# A minibinder against a Bacillota thioesterase-like protein

The binder covers an exposed β-strand of the target, together with neighbouring strands, loops and part of a helix. The target is a fluoroacetyl-CoA-specific thioesterase-like domain-containing protein from Bacillota, possibly just one domain of it. All structures and binding outcomes here come from prediction, and none has been measured.

Target sequence: MATATMLDVGQFVTPGMSEIVQKTVEKKHTGYSYGGGAMEDLLATPAYVDLMMRAAIQTVDPKLPKGYITVGRSMEFTHEAPTGTGMSVSIQAKVTEVKGNRIMFEIIASDELGEIGNGRHERVVVFRDEWAKKVQERLKPVQRIDIK

Starting minibinder, 83 residues: SWYLDMLFILHRFFRIAGVYVEKRIGDGRLTITYEDEEGREREIDADIGADDFLDDLERKLIEHFPDYRREAERVIEEIRRRA

Here is the predicted structure of the unmutated complex.
């Protein structure tokens, strides 16, 4: 469903748009911070997925008109090799399709030793003010409930 | 790809300098951001398509990290050989 402002997303975002974002793997990105079976000196999968989503955001959000952002809708990914603290991860996010206000991405992740995984990601373009109103309406019953 | 080679070679410089950075390549530009020892955000930005791209990048690395001039020269030369 289009937003009330009816932005033509295809004017700003087209298939083939891409960026590469590279970050150093720090202790905060590892099992030290995340636990759950991830080793303390290796990139944890939640941090890896966060980097993938950040690369997709960076590819498109700066191109949108003022007041518009993207919000995540879905993420499929693989995490196929370990990357150690002090190494770096390069994430390339590429727009593959724009359908109305939905943007599809293919994502490839690499470290110094080669490809470590890939992903498919979908984001939805929203007008920030209208989105905030929809969020407020969804959350409204919870505020009244905790009085009773 | 050459962009990935460049990014991983540059990573070695920042590892030696002891600085965590984020690097981005988009719209024909390389952007490197980091926090200095005082917590202030710093940025190095260079036009990849410029004829003097690597000379410009080298100068900026040295300006931002003057104690690591030799290391900057070495990594830029390695990137140049792969061009």
């Amino acid at each position: 469903m289009a937003t009330a402002t009816m932005l033509d997303v295809g004017q700003f975002v087209t298939p083939g748009m891409s960026e590469i974002v590279q970050k150093t793997v720090e202790k905060k990105h590892t099992g030290y911070s995340y636990g759950g079976g991830a080793m303390e000196d290796l990139l944890a999968t939640p941090a890896y997925v966060d980097l993938m989503m950040r690369a997709a955001i960076q590819t498109v959000d700066p191109k949108l008109p003022k007041g518009y952002i993207t919000v995540g809708r879905s993420m499929e990914f693989t995490h196929e090799a370990p990357t150690g603290t002090g190494m770096s991860v390069s994430i390339q996010a590429k727009v593959t399709e724009v359908k109305g206000n939905r943007i599809m991405f293919e994502i490839i992740a690499s470290d110094e030793l080669g490809e470590i995984g890939n992903g498919r990601h979908e984001r939805v373009v929203v007008f920030r003010d209208e989105w905030a109103k929809k969020v407020q309406e969804r959350l409204k019953p919870v505020q009244r409930i905790d009085i009773k | 790809s050459w962009y990935l080679d460049m990014l991983f070679i540059l990573h070695r410089f920042f590892r030696i300098a002891g600085v965590y950075v984020e690097k981005r390549i988009g719209d024909g530009r390389l952007t490197i951001t980091y926090e200095d020892e005082e917590g202030r955000e710093r940025e190095i930005d260079a036009d990849i398509g410029a004829d003097d791209f690597l000379d410009d990048l080298e100068r900026k690395l040295i300006e931002h990290f003057p104690d690591y001039r030799r290391e900057a020269e070495r990594v830029i030369e390695e990137i140049r050989r792969r061009a």

The binder's first strand runs alongside the target strand from Glu19 to Thr24, while its first helix lies across that strand and reaches target Ser88 and Glu112. Every replacement is made in the binder and judged against the template, meaning the best design so far.

## Leu7Val

Leu7, in the first helix, rests against target Ile20 and Gln22. One would expect this mutant to bind more weakly than the template. Valine reaches only Gln22, although binder Leu4 now meets Ile20 and binder Phe8 meets target Ser90. The shorter, β-branched side chain probably suits the helix and fills this space less well.

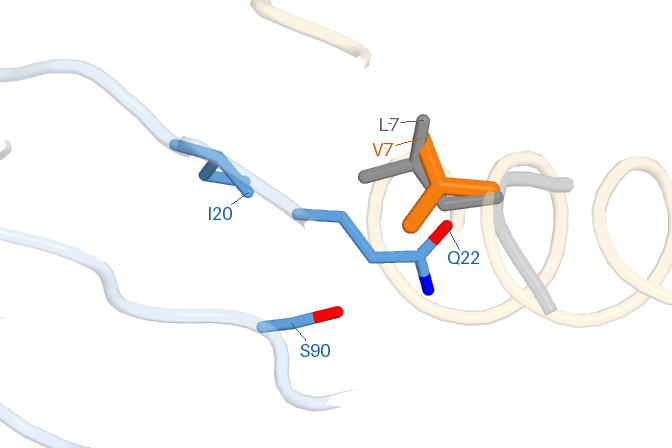
Leu7Val with target Ile20, Gln22 and Ser90, showing the old side chain in gray, the new one in orange and target residues in blue. Each close-up shows one of several predicted models, with close polar atoms joined by dashes; the text counts only contacts that most of the models share.

## Lys23Phe

Binder Lys23, in the first strand, pairs its backbone with target Gln22 and makes a further hydrogen bond to that residue. The mutant is predicted to be neither a stronger nor a weaker binder. Phenylalanine keeps the backbone pairing and lies against Gln22, while binder Leu7 loses target Ile20. The new packing may roughly offset what is lost.

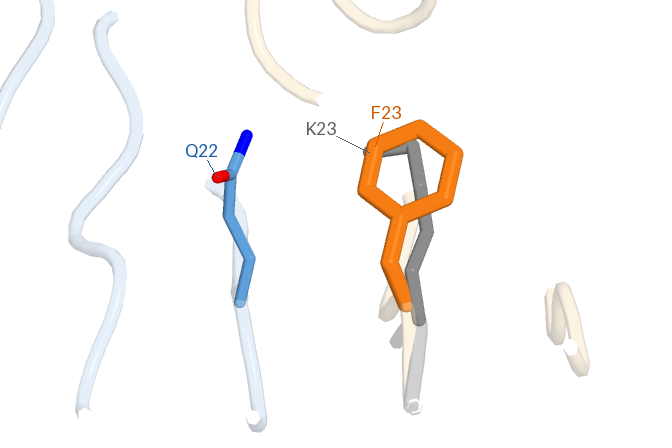
Lys23Phe beside target Gln22.

## Arg15Ile

Arg15, in the first helix, only grazes target Gly86. With isoleucine here, predicted binding holds steady. The contact stays marginal, which suggests that the charge contributes little at this edge of the interface.

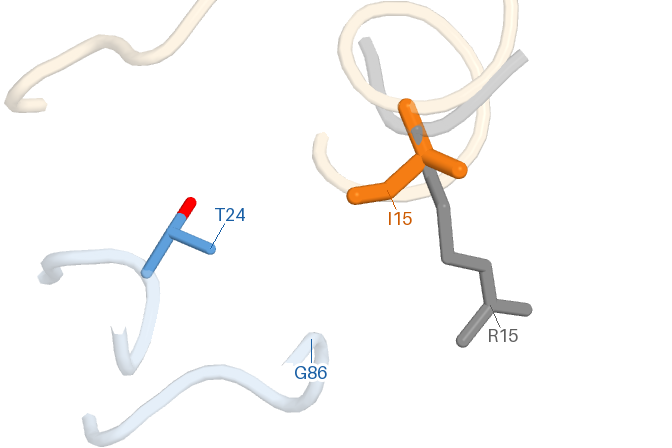
Arg15Ile with target Thr24 and Gly86.

## Ile25Glu

Ile25, in the first strand, forms a backbone hydrogen bond with target Ile20. Glutamate weakens predicted binding. The complex can no longer be placed reliably, so the reason is uncertain. Exchanging a nonpolar, strand-favoring residue for a charged one may unsettle the pairing.

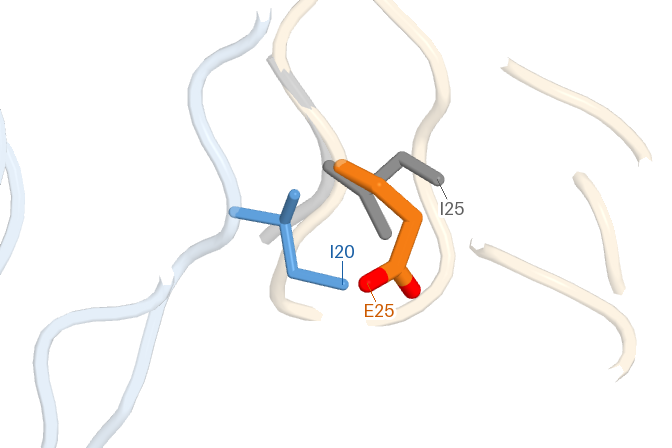
Ile25Glu beside target Ile20.

## Phe8Gly

Phe8 projects from the first helix onto target Gln22, Ser88, Ser110, Asp111 and Glu112. Once glycine takes its place, affinity is expected to be lower. Only a faint contact with Gln22 survives, and a new salt bridge from binder Arg15 to target Glu112 does not compensate. The ring's broad packing surface is the likely loss, and glycine also tends to destabilize helices.

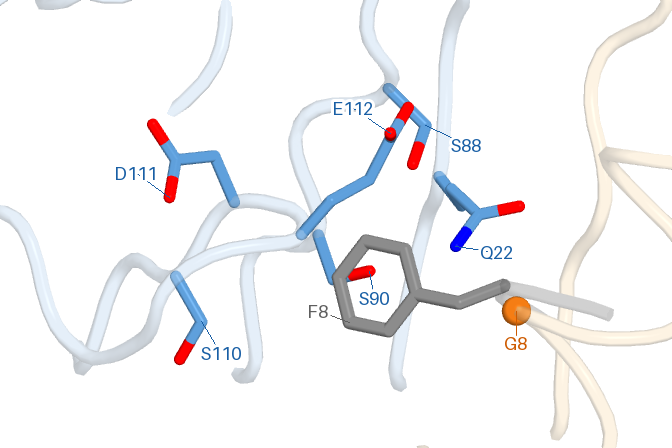
Phe8Gly with target Gln22, Ser88, Ser90, Ser110, Asp111 and Glu112.

## Phe8His

This mutant puts a smaller, polar ring on the patch that Phe8 covers, between target Gln22 and Glu112. The computed verdict is impaired binding. Histidine packs only against Glu112. Although the patch is lined with polar residues, it appears to prefer a larger hydrophobic face.

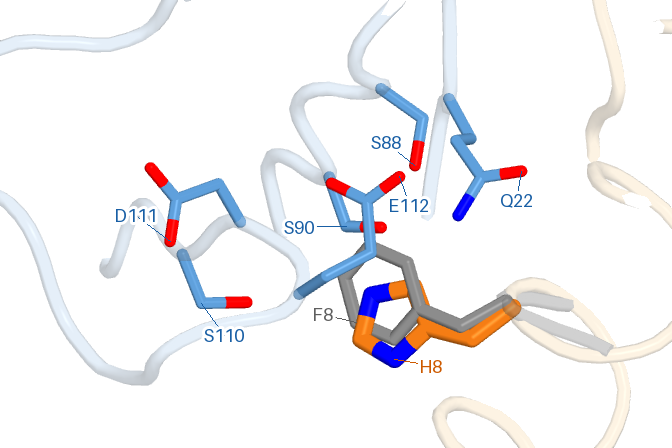
Phe8His with target Gln22, Ser88, Ser90, Ser110, Asp111 and Glu112.

## Arg24Trp

Arg24, in the first strand, forms a salt bridge with target Glu19 and leans on target Val21 and Gln58. One would expect the tryptophan mutant to bind far more weakly than the template. No dependable binding geometry emerges. The rigid double ring may be too bulky for the space between the target's strand and helix.

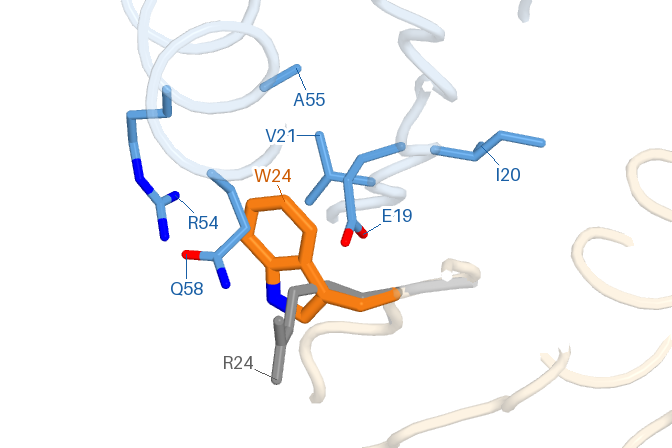
Arg24Trp with target Glu19, Val21, Arg54 and Gln58.

## Glu22Lys

Glu22, in the first strand, contacts target Val21 and Lys23 and forms a salt bridge with the latter. The mutant is modelled as the weaker binder. Lysine keeps the packing but loses the bridge, so the missing charge pair is the likely cause, perhaps compounded by repulsion.

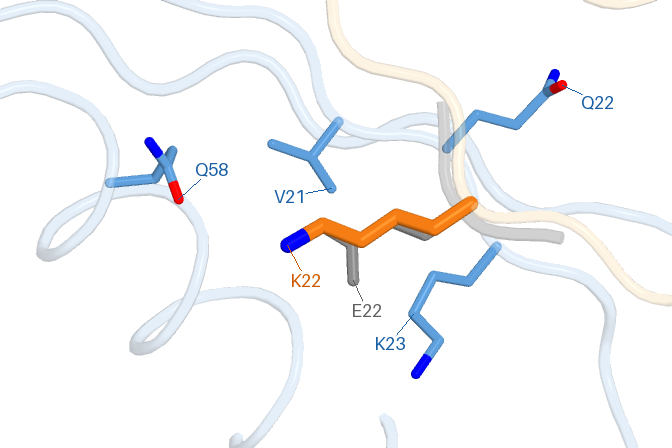
Glu22Lys with target Val21, Gln22, Lys23 and Gln58.

## Ile25Arg

Ile25 pairs with the backbone of target Ile20, next to the acidic Glu19. With arginine here, predicted binding weakens. Arg25 forms a salt bridge with Glu19, but binder Arg24 loses its own, and the pairing with Ile20 disappears. Binder Val21 gains backbone bonding to target Thr24, without rescuing the result. Moving the salt bridge seems a poor return for disturbing this end of the strand.

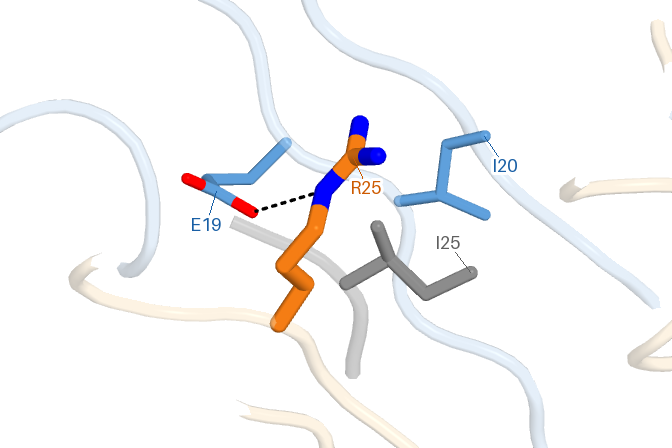
Ile25Arg with target Glu19 and Ile20.

## Arg15Lys

Here the positive charge of Arg15, which sits just within reach of target Gly86, is retained. Lysine has no appreciable effect on predicted binding. It too merely brushes Gly86, consistent with a peripheral position.

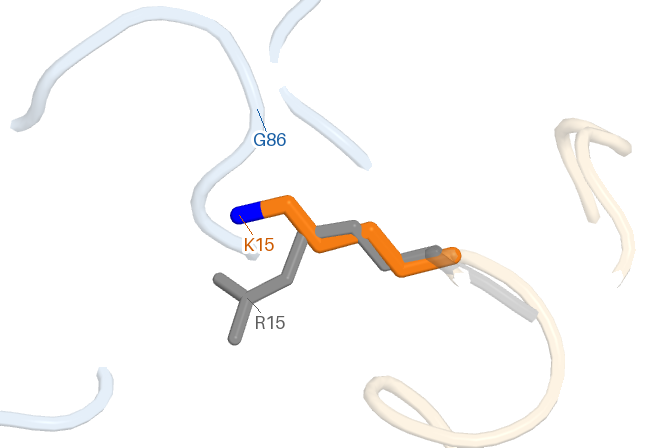
Arg15Lys beside target Gly86.

## Val21Ile

Binder Val21, in the first strand, makes only glancing contact with target Gln22, Lys23 and Thr24. Once isoleucine is in the sequence, computed affinity is far lower. The model yields no trustworthy complex, and the original contacts do not explain so large a drop. The extra methylene may disturb the binder's own packing.

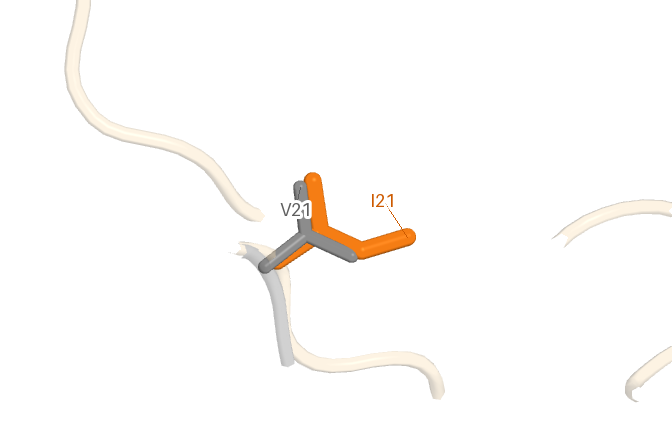
Val21Ile, with no target residue close enough to be drawn.

## Tyr20Ala

Tyr20, in the loop just before the first strand, lies against target Thr24 and Glu26. If alanine is introduced, the predicted verdict is improved binding, and this mutant becomes the template. Alanine still touches both residues, binder Val21 gains backbone hydrogen bonding to target Thr24, and binder Phe8 reaches target Ser90. Removing the ring plausibly lets the strands pair further along, this time with the bond to target Ile20 intact.

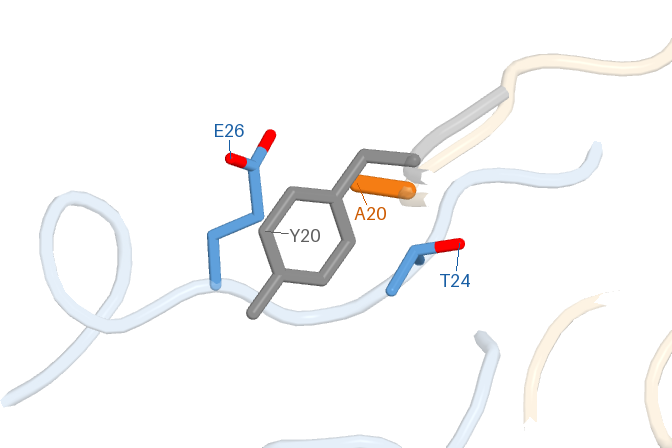
Tyr20Ala with target Thr24 and Glu26.

## His11Arg

His11, in the first helix, sits against target Thr24, Met87 and Ser88 and hydrogen-bonds to the backbone of Gly86. One would expect this mutant to bind far more weakly than the Tyr20Ala template. Arginine keeps the Gly86 bond and adds a hydrogen bond to Ser88 and a salt bridge with Glu112, but leaves Thr24 and Met87. Binder Phe8 also loses target Ser90 and Ser110, and binder Ala20 loses Thr24. The long side chain seems to gain its polar bonds at the cost of close fit.

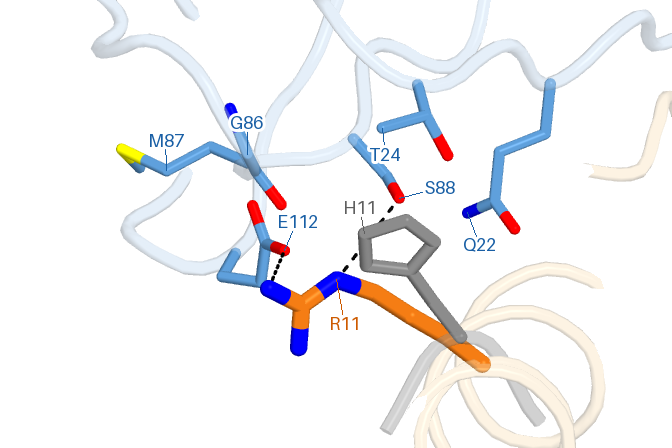
His11Arg with target Thr24, Gly86, Met87, Ser88 and Glu112.

## Ile25Thr

Threonine shares the β-branching of Ile25, the backbone partner of target Ile20, but is smaller and polar. The mutant is predicted to be the weaker binder. The backbone bond survives, yet binder Tyr3 loses contact with Ile20. Taken with the glutamate and arginine mutants, this suggests that a hydrophobic side chain here supports the packing around target Ile20.

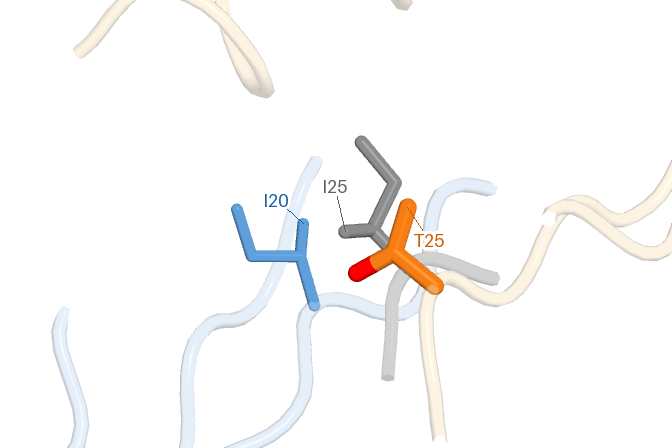
Ile25Thr beside target Ile20.

## Lys23Phe

Binder Lys23, which hydrogen-bonds to target Gln22, is now replaced in the template carrying Ala20. With phenylalanine, predicted binding improves, and this mutant becomes the template. The ring packs on Gln22 and the backbone pairing holds. Binder His11 trades its bond to target Gly86 for one to Thr24, and binder Leu7 loses target Ile20. Similar shifts accompanied the earlier neutral result, so the contacts do not explain the difference. The ring may pay off only once Ala20 has let the strand settle.

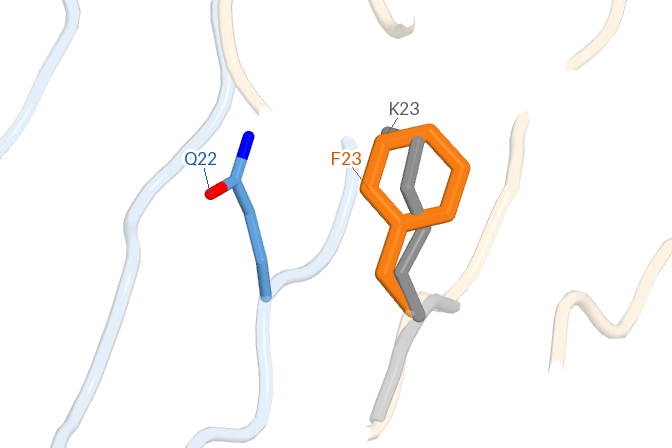
Lys23Phe beside target Gln22.

## Arg24His

In the template with Ala20 and Phe23, Arg24 forms a salt bridge with target Glu19 and touches target Gln58. Histidine improves predicted binding and is carried forward. It hydrogen-bonds to Glu19 and packs on both Glu19 and Gln58. The salt bridge thus looks dispensable, and a compact polar ring may fit where tryptophan is too large.

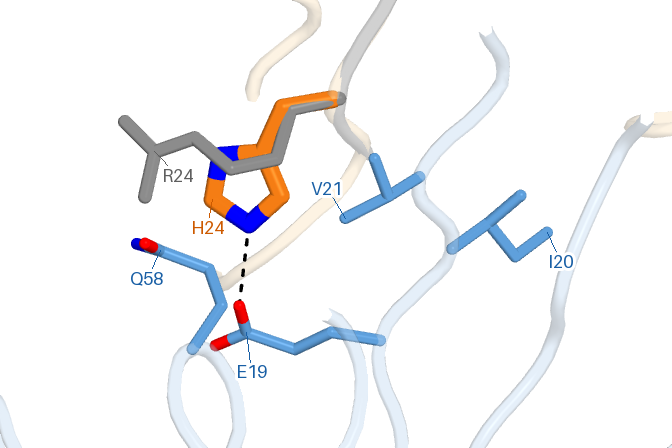
Arg24His with target Glu19, Ile20, Val21 and Gln58.

## Glu22Met

Glu22 now touches target Val21 and forms salt bridges with target Lys23 and Arg54. Once methionine replaces it, affinity is expected to be lower. The Val21 contact remains, but the bridges are gone. Since both neutral and positive replacements lose ground, the negative charge itself probably matters.

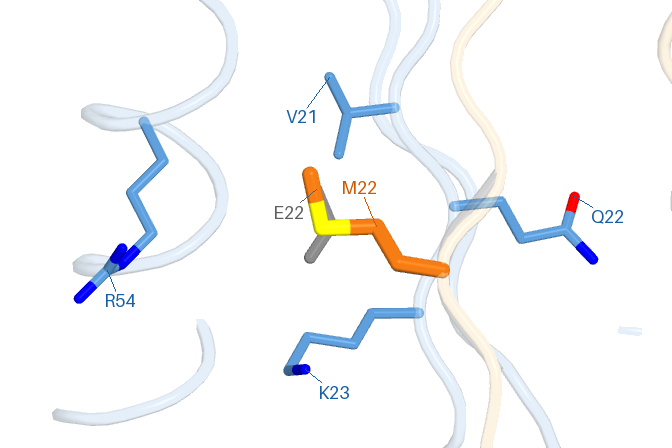
Glu22Met with target Val21, Gln22, Lys23 and Arg54.

## Arg15Lys

In the current template, Arg15 hydrogen-bonds to the backbone of target Gly86. If lysine is introduced, the computed verdict is essentially no change, and the template keeps arginine. Lysine makes only slight contact with Gly86, so the lost bond appears to be worth little.

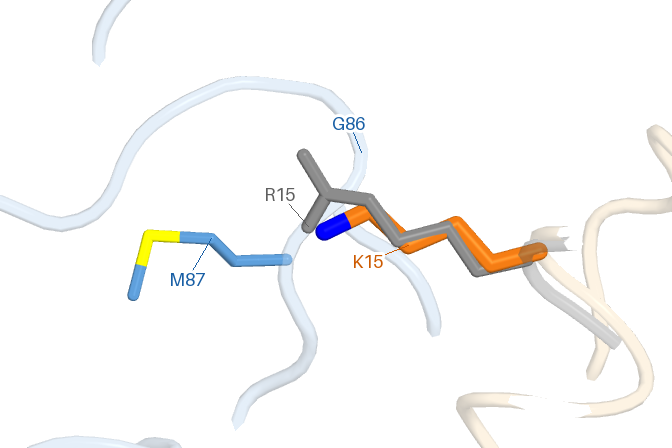
Arg15Lys with target Gly86 and Met87.

## The resulting design

The best design combines Tyr20Ala, Lys23Phe and Arg24His. It is predicted to bind far better than the starting design, with a confidently modelled interface.

Final sequence: SWYLDMLFILHRFFRIAGVAVEFHIGDGRLTITYEDEEGREREIDADIGADDFLDDLERKLIEHFPDYRREAERVIEEIRRRA

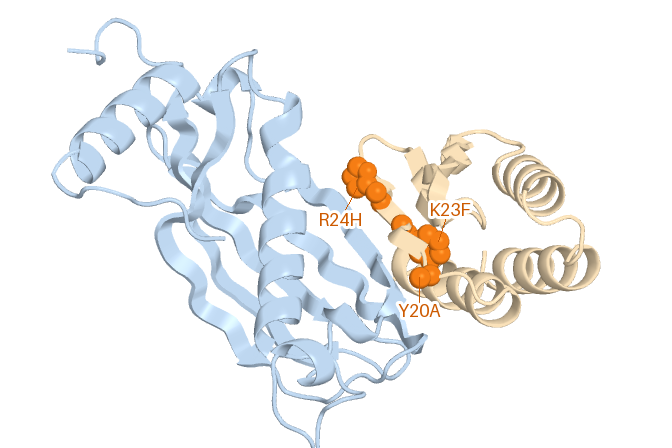
The whole final complex, with the target in pale blue, the binder in pale orange and the side chains that differ from the start as orange spheres.

## What this target wants from a binder

The predictions favor a binder strand whose positions 21, 23 and 25 pair with the backbones of target Thr24, Gln22 and Ile20. They favor a small residue at binder position 20, valine at 21 and hydrophobic isoleucine at 25. Position 22 calls for an acid facing target Lys23 and Arg54, and position 24 for a compact polar ring beside target Glu19 and Gln58. Phenylalanine at 23 helps when Ala20 is present.

On the binder helix, the models prefer leucine at 7, a broad hydrophobic ring at 8 over target Gln22 and Ser110 to Glu112, and histidine at 11 against target Thr24, Met87 and Ser88. Position 15 tolerates arginine, lysine or isoleucine.

The predictions argue against extra bulk at binder positions 21 and 24, smaller side chains at 7 and 8, polar or charged ones at 25, and loss of the acid at 22. A new salt bridge, such as arginine makes at 11 or 25, is not expected to repay lost packing or strand pairing.